Scientist: The target is a Rhodobacterales cAMP-binding domain, of the kind found in CRP or in regulatory subunits of cAMP-dependent protein kinases.

Its sequence: MVLERLQQAARARLEAQASLRRFLRGEALLLRGDPGTSLMILKSGRAEISVTSAGGQKTILGVAEPEAILGDIACLDGGPRSADVFALEEASALVISRQEILRMLREDSESALLVIEALCEKARNASEMLEVKSLGSGAARLATCLLRLIEDGGGAAARDRVKVSQSWLGNYAGLTRENVNRQLRAWQSDGVAQVERGEIVILNHDALADIALEH

The 90-residue starting minibinder: SEAAILVRLAIKALKVAVKKGFSYEETLQLLKDFYEYFLENGGSIEAALDFMKKNFPDDFPSFLDDDDDDDDDDDDNSEERILFFAYLFQ

A model of the two together, with the target as the first chain:
């Protein structure tokens, strides 16, 4: 409780120094290779974190939800961005410069503890990202990705819809679009999921969860 | 300034762990251990440096340099380490 109040106060001070930017669907928030001169706090909309190989193959590392902090480690390090961040829909973010972050650290020694806790959280999220990539079954990977998209949807109520293309989902699960489609058709036949225009509807969450755990 | 130095030390430790091939579980444990060690030992730069010396004795001299001139284009990375790094340092 006391730590949460200190974290909220430090965050409020950072946000007071930020400028608001808006992003159209598909617009880059961060580009790989750019210098880490700022961090962002996502305020609305979702964003994808991804890398693209020299051959053009995209791998989606995760999805950022509102209130996610982006680009913080590169900003603190002053090094280049290691991945792209693109808006999945109309989004907005607060942009805070490296100078302002460093000023906060000089003025408030407890802010260092907050940053270290954020590093731990980011490492945990990276660990969860790698768990999906290590699953041997394409079905388990796809099920895990869908469950995370529903869980990361942010509502208090259970969600049953995922609004992403099958191509995008393939890049997230490490499957071709054709393999995603084939798996979704099988799940539709079994009453586990239903493919609708631009969306995937989860009909049986428990069955999907069982598939995610089959290893 | 002390806080800024501490944060840079934590980031350098993370970079060294990635280069040494730490798993994601080992990396998370390292950051937790650093945090706990720092708090238990007075919350000072000396405590942070002592942690780095104990955990990375061969790499310790690099933690004394304020300039970050480490090159992250090391070619001996598994796909998992590349993705892990990419996620953390976006």
């Amino acid at each position: 409780m006391v730590l949460e109040r200190l974290q909220q106060a430090a965050r409020a001070r950072l946000e007071a120094q930020a400028s608001l930017r808006r992003f159209l669907r598909g617009e880059a928030l961060l580009l790989r290779g750019d210098p880490g001169t700022s961090l962002m706090i996502l305020k609305s909309g979702r964003a994808e974190i991804s890398v693209t190989s020299a051959g053009g193959q995209k791998t989606i590392l995760g999805v950022a939800e509102p209130e996610a902090i982006l680009g913080d480690i590169a900003c603190l390090d002053g090094g280049p961005r290691s991945a792209d961040v693109f808006a999945l829909e109309e989004a907005s973010a607060l942009v805070i410069s490296r100078q302002e972050i460093l000023r906060m650290l000089r003025e408030d020694s407890e802010s260092a503890l907050l940053v270290i806790e954020a590093l731990c959280e980011k490492a945990r999220n990276a660990s969860e990202m790698l768990e999906v990539k290590s699953l041997g079954s394409g079905a388990a990977r796809l099920a895990t990705c869908l469950l995370r998209l529903i869980e990361d949807g942010g509502g208090a109520a259970a969600r049953d819809r995922v609004k992403v293309s099958q191509s995008w989902l393939g890049n997230y699960a490490g499957l071709t679009r054709e393999n995603v489609n084939r798996q979704l058709r099988a799940w539709q036949s079994d009453g586990v999921a239903q493919v609708e225009r631009g969306e995937i509807v989860i009909l049986n969450h428990d069955a999907l969860a069982d598939i995610a755990l089959e290893h | 300034s002390e806080a800024a130095i501490l944060v840079r030390l934590a980031i350098k430790a993370l970079k060294v762990a990635v280069k040494k091939g730490f798993s994601y579980e080992e990396t998370l444990q390292l950051l937790k251990d650093f945090y706990e060690y720092f708090l238990e030992n007075g919350g000072s730069i000396e405590a942070a440096l002592d942690f780095m010396k104990k955990n990375f004795p061969d790499d310790f001299p690099s933690f004394l340099d304020d300039d970050d001139d480490d090159d992250d284009d090391d070619d001996d990375n598994s796909e998992e380490r590349i993705l892990f790094f990419a996620y953390l340092f976006q």

How does the binder sit?

Colleague: The model cannot place it reliably on the target. All structures and binding effects here come from prediction, not laboratory measurement.

Scientist: What does L49F+F89L, in binder helices 3 and 4, do to the interaction?

Colleague: It is predicted to loosen it. Both mutations exchange one hydrophobic side chain for another, and the placement stays uncertain, so contacts offer no explanation.

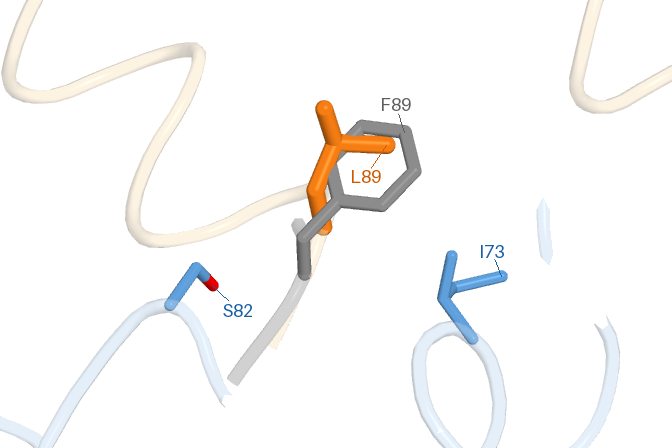
F89L near target I73 and S82, with the old side chain gray, the new one orange and target residues blue. Dashes in these pictures mark polar contacts in a single prediction; the text goes by what most predictions agree on, which may be fewer bonds.

Scientist: Does Y24L+F85H, in helices 2 and 4, damage binding?

Colleague: It does; predicted binding suffers. There is still no dependable pose to interpret, and the starting design remains our template.

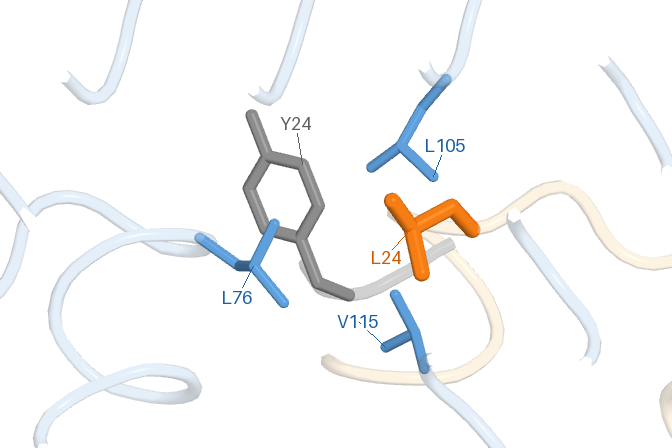
Y24L, with the old binder laid onto the new pose, near target L76, L105 and V115.

Scientist: Is Y24P+K32E, both in helix 2, deleterious?

Colleague: No, it is a large predicted gain and becomes the template. A defined pose emerges, with binder P24 against target S127 and L130, and binder E32 forming a salt bridge to target R124. Proline often suits the start of a helix, and glutamate complements an arginine that lysine would repel. Either or both may be responsible.

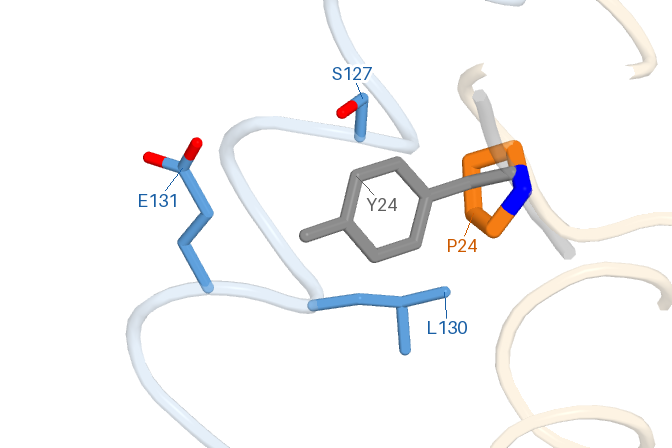
Y24P beside target S127, L130 and E131.

Scientist: How does A10V+P24W fare against that template?

Colleague: Far worse, in the prediction. A10 in helix 1 grazed target I116 and L119, and P24 met S127 and L130. With both enlarged, the pose becomes unreliable. Perhaps tryptophan is too bulky there.

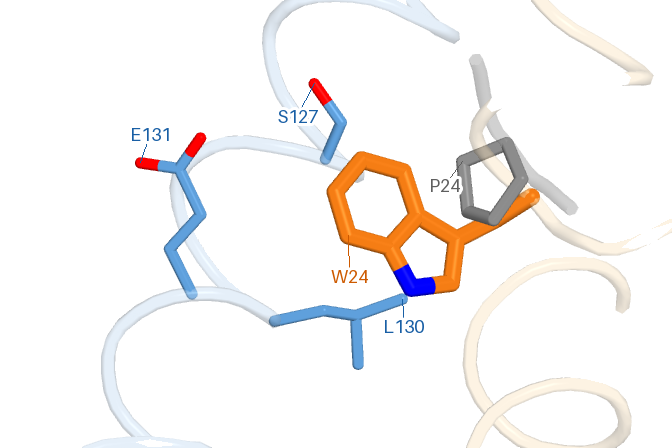
P24W beside target S127, L130 and E131.

Scientist: Does K15V+A86L hold onto the target as well as the template?

Colleague: No, its computed hold is much weaker, with no settled pose. Valine cannot reproduce the salt bridge from K15, in helix 1, to target D77. A86 in helix 4 sat against target S82 with a backbone hydrogen bond, where leucine may be cramped.

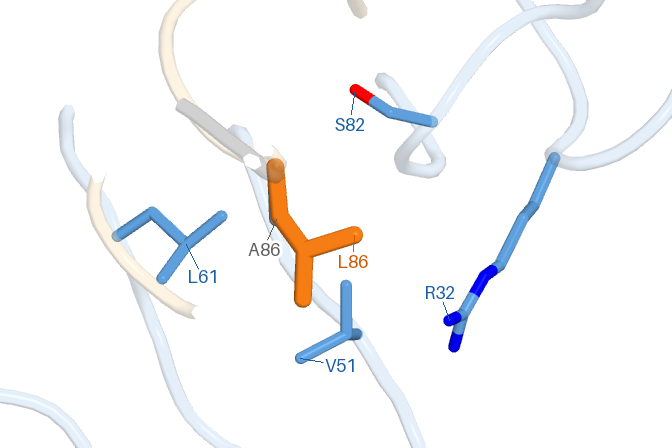
A86L among target R32, V51, L61 and S82.

Scientist: What does L14G+D70G do to the interaction?

Colleague: It tightens it in the model, and both mutations carry forward. Position 14 gives up its contact with target I73, while loop position 70 has no lasting contact either way. Helix 1 seems to resettle: R8, A10 and I11 gain packing on target D77, I116 and I73 respectively, while A3, L6 and V7 lose some. Removing the leucine may permit that shift.

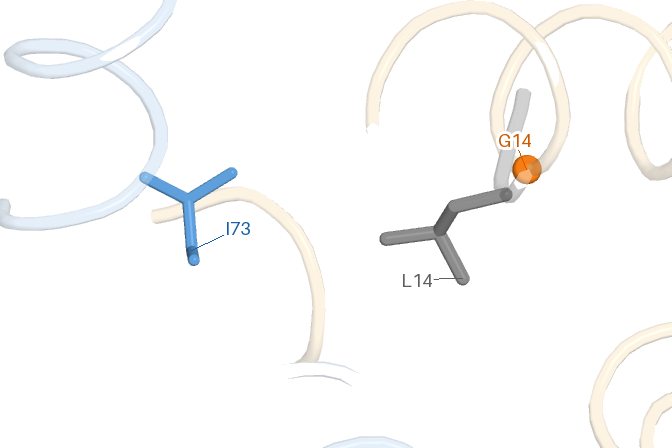
L14G beside target I73.

Scientist: Does L28V+Q90N damage binding?

Colleague: No, predicted binding improves, making this the template. V28 in helix 2 rests on target A123 and R124, as leucine did. At the binder's C-terminus, N90 loses hydrogen bonds to target G71 and D72, keeps backbone bonds to I73 and S82, and adds one to K122. Binder F84 also reaches target S127. The smaller side chains may fit more snugly.

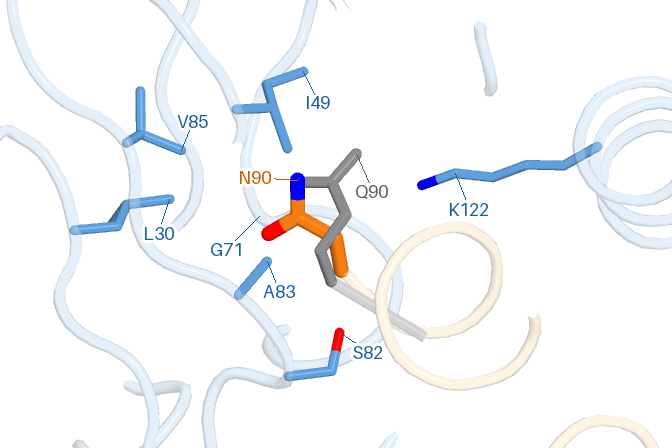
Q90N among target residues including G71, S82 and K122.

Scientist: Is A10F+D69Q deleterious?

Colleague: No, it is predicted to be about neutral, so the template stays. F10 lies on target I116 just as alanine did, and loop position 69 still has no persistent contact. Small gains and losses elsewhere may cancel.

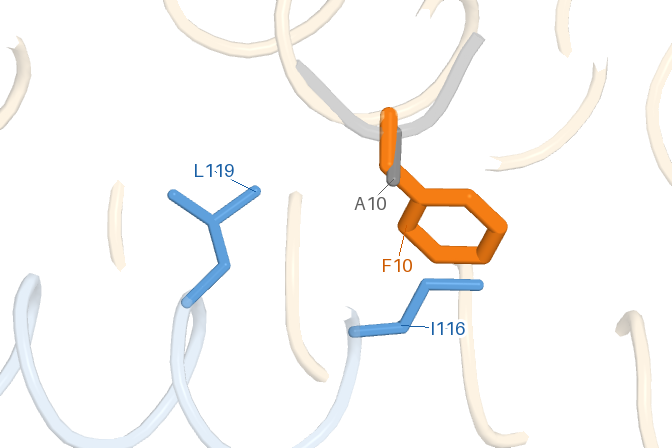
A10F beside target I116 and L119.

Scientist: How does R8E+F84W fare?

Colleague: Worse, by prediction. E8 turns a like-charge encounter with target R98 into a salt bridge, but loses arginine's hydrogen bond to the target D77 backbone and puts an acid beside that aspartate. W84 in helix 4 keeps target A126 and L130 but loses S127. The new bridge apparently does not cover the costs.

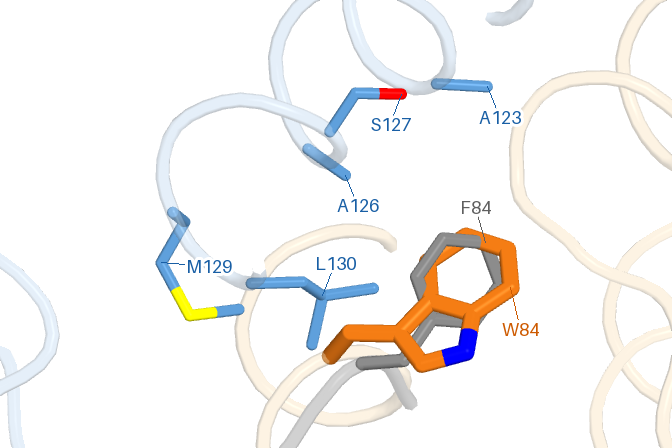
F84W near target A126, S127 and L130.

Scientist: Does Y35F+E80H hold on as well as the template?

Colleague: No, the modelled hold is far weaker. Y35 in helix 2 covered target L113, I116 and E117, whereas F35 keeps only L113, which binder F38 and L39 lose. H80 in helix 4 meets target L130 and K133, where glutamate only brushed L130. Helix 2 seems less well seated, though either mutation could cause that.

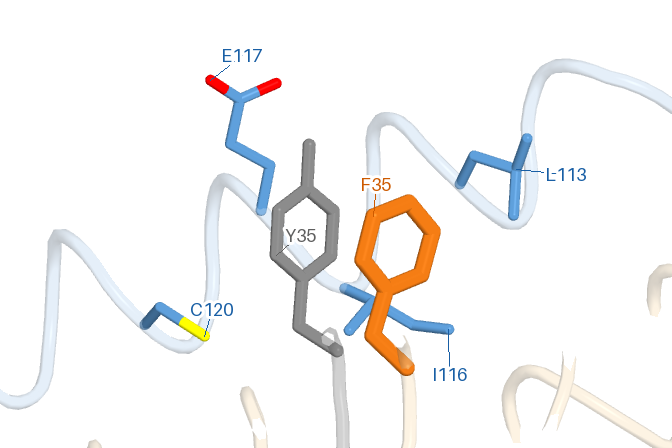
Y35F beside target L113, I116, E117 and C120.

Scientist: What does F89I+N90V do to the interaction?

Colleague: It loosens it greatly in the prediction, leaving no trustworthy pose. F89 lay against target I73, and both residues made backbone hydrogen bonds to the target. Side chains that branch close to the backbone may disturb that arrangement.

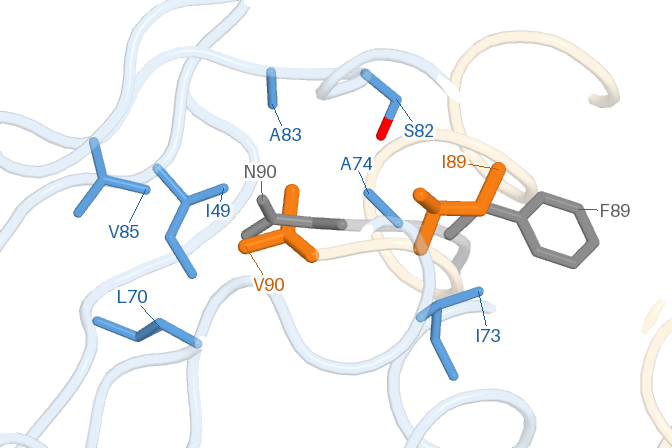
F89I+N90V near target I73, A74, S82 and A83.

Scientist: Does E25R+N90D damage binding?

Colleague: Yes, predicted binding suffers badly. R25 in helix 2 pairs with target E131, where glutamate skimmed S127, and D90 pairs with target K122. Despite these salt bridges, position 90's backbone bond moves from target I73 to G71, and binder L83 leaves target L61. A charged side chain may be costly to enclose at this terminus.

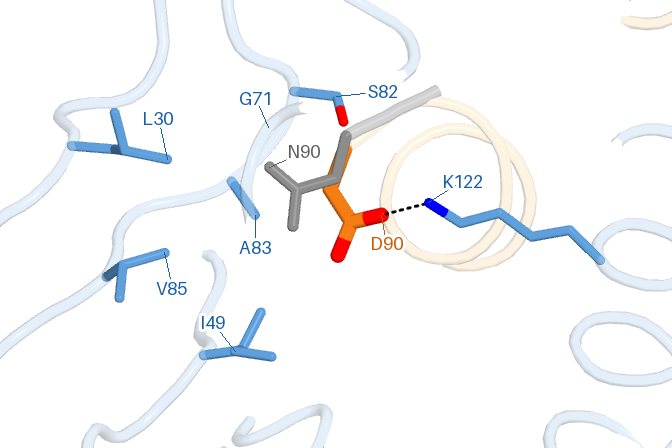
N90D among target residues including G71, S82 and K122.

Scientist: Is F85K+Y87L, both in helix 4, deleterious?

Colleague: No, the computed effect is roughly neutral, and the template stands. K85 trades packing against target S82 for a backbone hydrogen bond to it. L87 keeps tyrosine's contacts with target L61, A126 and M129 and adds L130, though binder L83 loses L61. Neither aromatic ring appears essential.

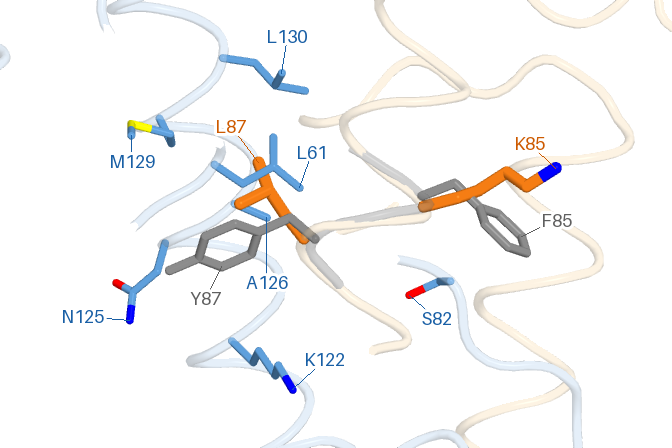
F85K+Y87L near target L61, S82, A126, M129 and L130.

Scientist: How does Y35F+Y87K fare?

Colleague: It is predicted to fare worse. Here F35 retains tyrosine's contacts, and K87 keeps target L61, A126 and M129 while adding a hydrogen bond to the L61 backbone. The contacts don't explain the decline. Charge on a hydrophobic patch might, or the missing hydroxyl at 35.

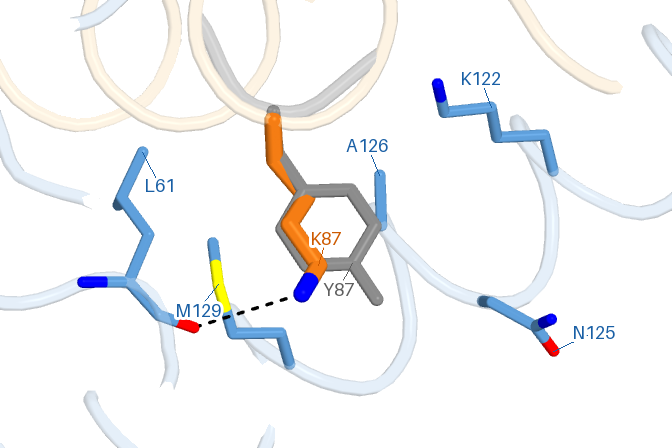
Y87K near target L61, A126 and M129.

Scientist: Does A4W+A86L hold on as well as the template?

Colleague: No, its predicted grip is much weaker. W4 in helix 1 presses on target L102 and L105, which alanine only grazed, and L86 keeps its bond to S82 while reaching target R32 and V51. But binder P24 loses L130 and F85 loses S82, so the extra bulk may displace the binder.

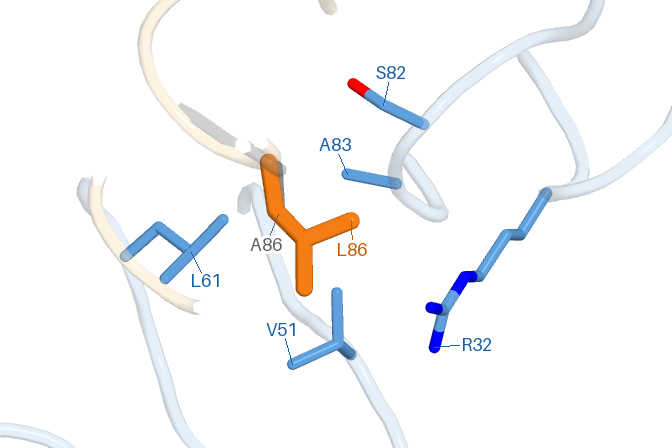
A86L among target R32, V51, L61, S82 and A83.

Scientist: What does K15H+F89T do to the interaction?

Colleague: It sharply loosens the modelled interaction, and the pose becomes uncertain. Histidine is shorter and mostly uncharged, a poor substitute for lysine opposite target D77. Threonine offers target I73 much less hydrophobic surface than phenylalanine. Either loss could matter.

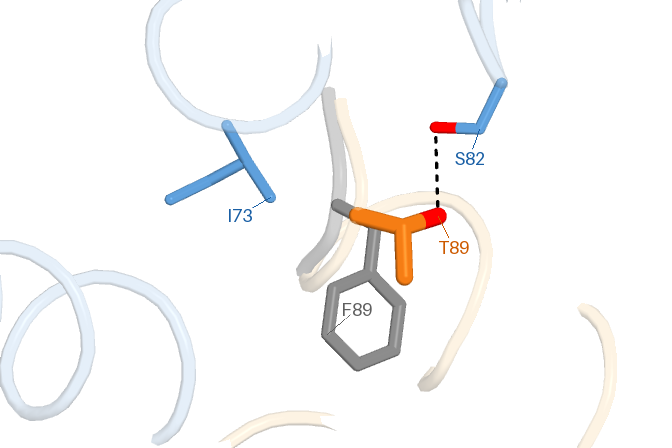
F89T near target I73 and S82.

Scientist: Which design is best overall?

Colleague: The template carrying L14G+Y24P+L28V+K32E+D70G+Q90N. It has a confident modelled interface and is predicted to bind far better than the start.

Its sequence: SEAAILVRLAIKAGKVAVKKGFSPEETVQLLEDFYEYFLENGGSIEAALDFMKKNFPDDFPSFLDDDDDGDDDDDDNSEERILFFAYLFN

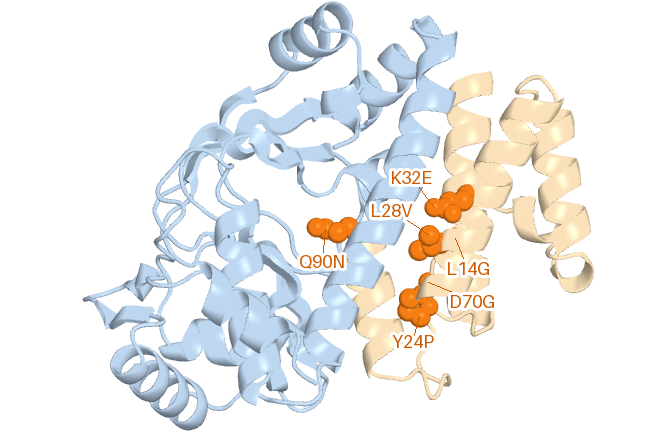
The final complex, with the target pale blue, the binder pale orange and side chains differing from the start as orange spheres.

Scientist: So what does this target want from a binder?

Colleague: The predictions favor broad hydrophobic packing flanked by complementary charges, though paired mutations make individual preferences tentative. In helix 1, binder V7 and I11 cover the patch around target L76, with K15 opposite D77 and glycine at 14. In helix 2, compact P24 and V28 meet the target helix running through A123 and L130, acidic E32 faces R124, and aromatic F34, Y35 and F38 cover the region around L113 and I116.

In helix 4, they favor hydrophobic side chains at 83, 84, 87 and 88 against target L61, A123, A126 and L130, a small alanine at 86, and F89 on I73. Neutral N90 ends the chain with backbone bonds to target I73, S82 and K122. Positions 10 and 85 appear more tolerant.

The predictions argue against added bulk at 4, 24 or 86, losing K15 or F89, removing the Y35 hydroxyl, and charge at 87 or 90. They also caution against trading existing contacts for a new salt bridge.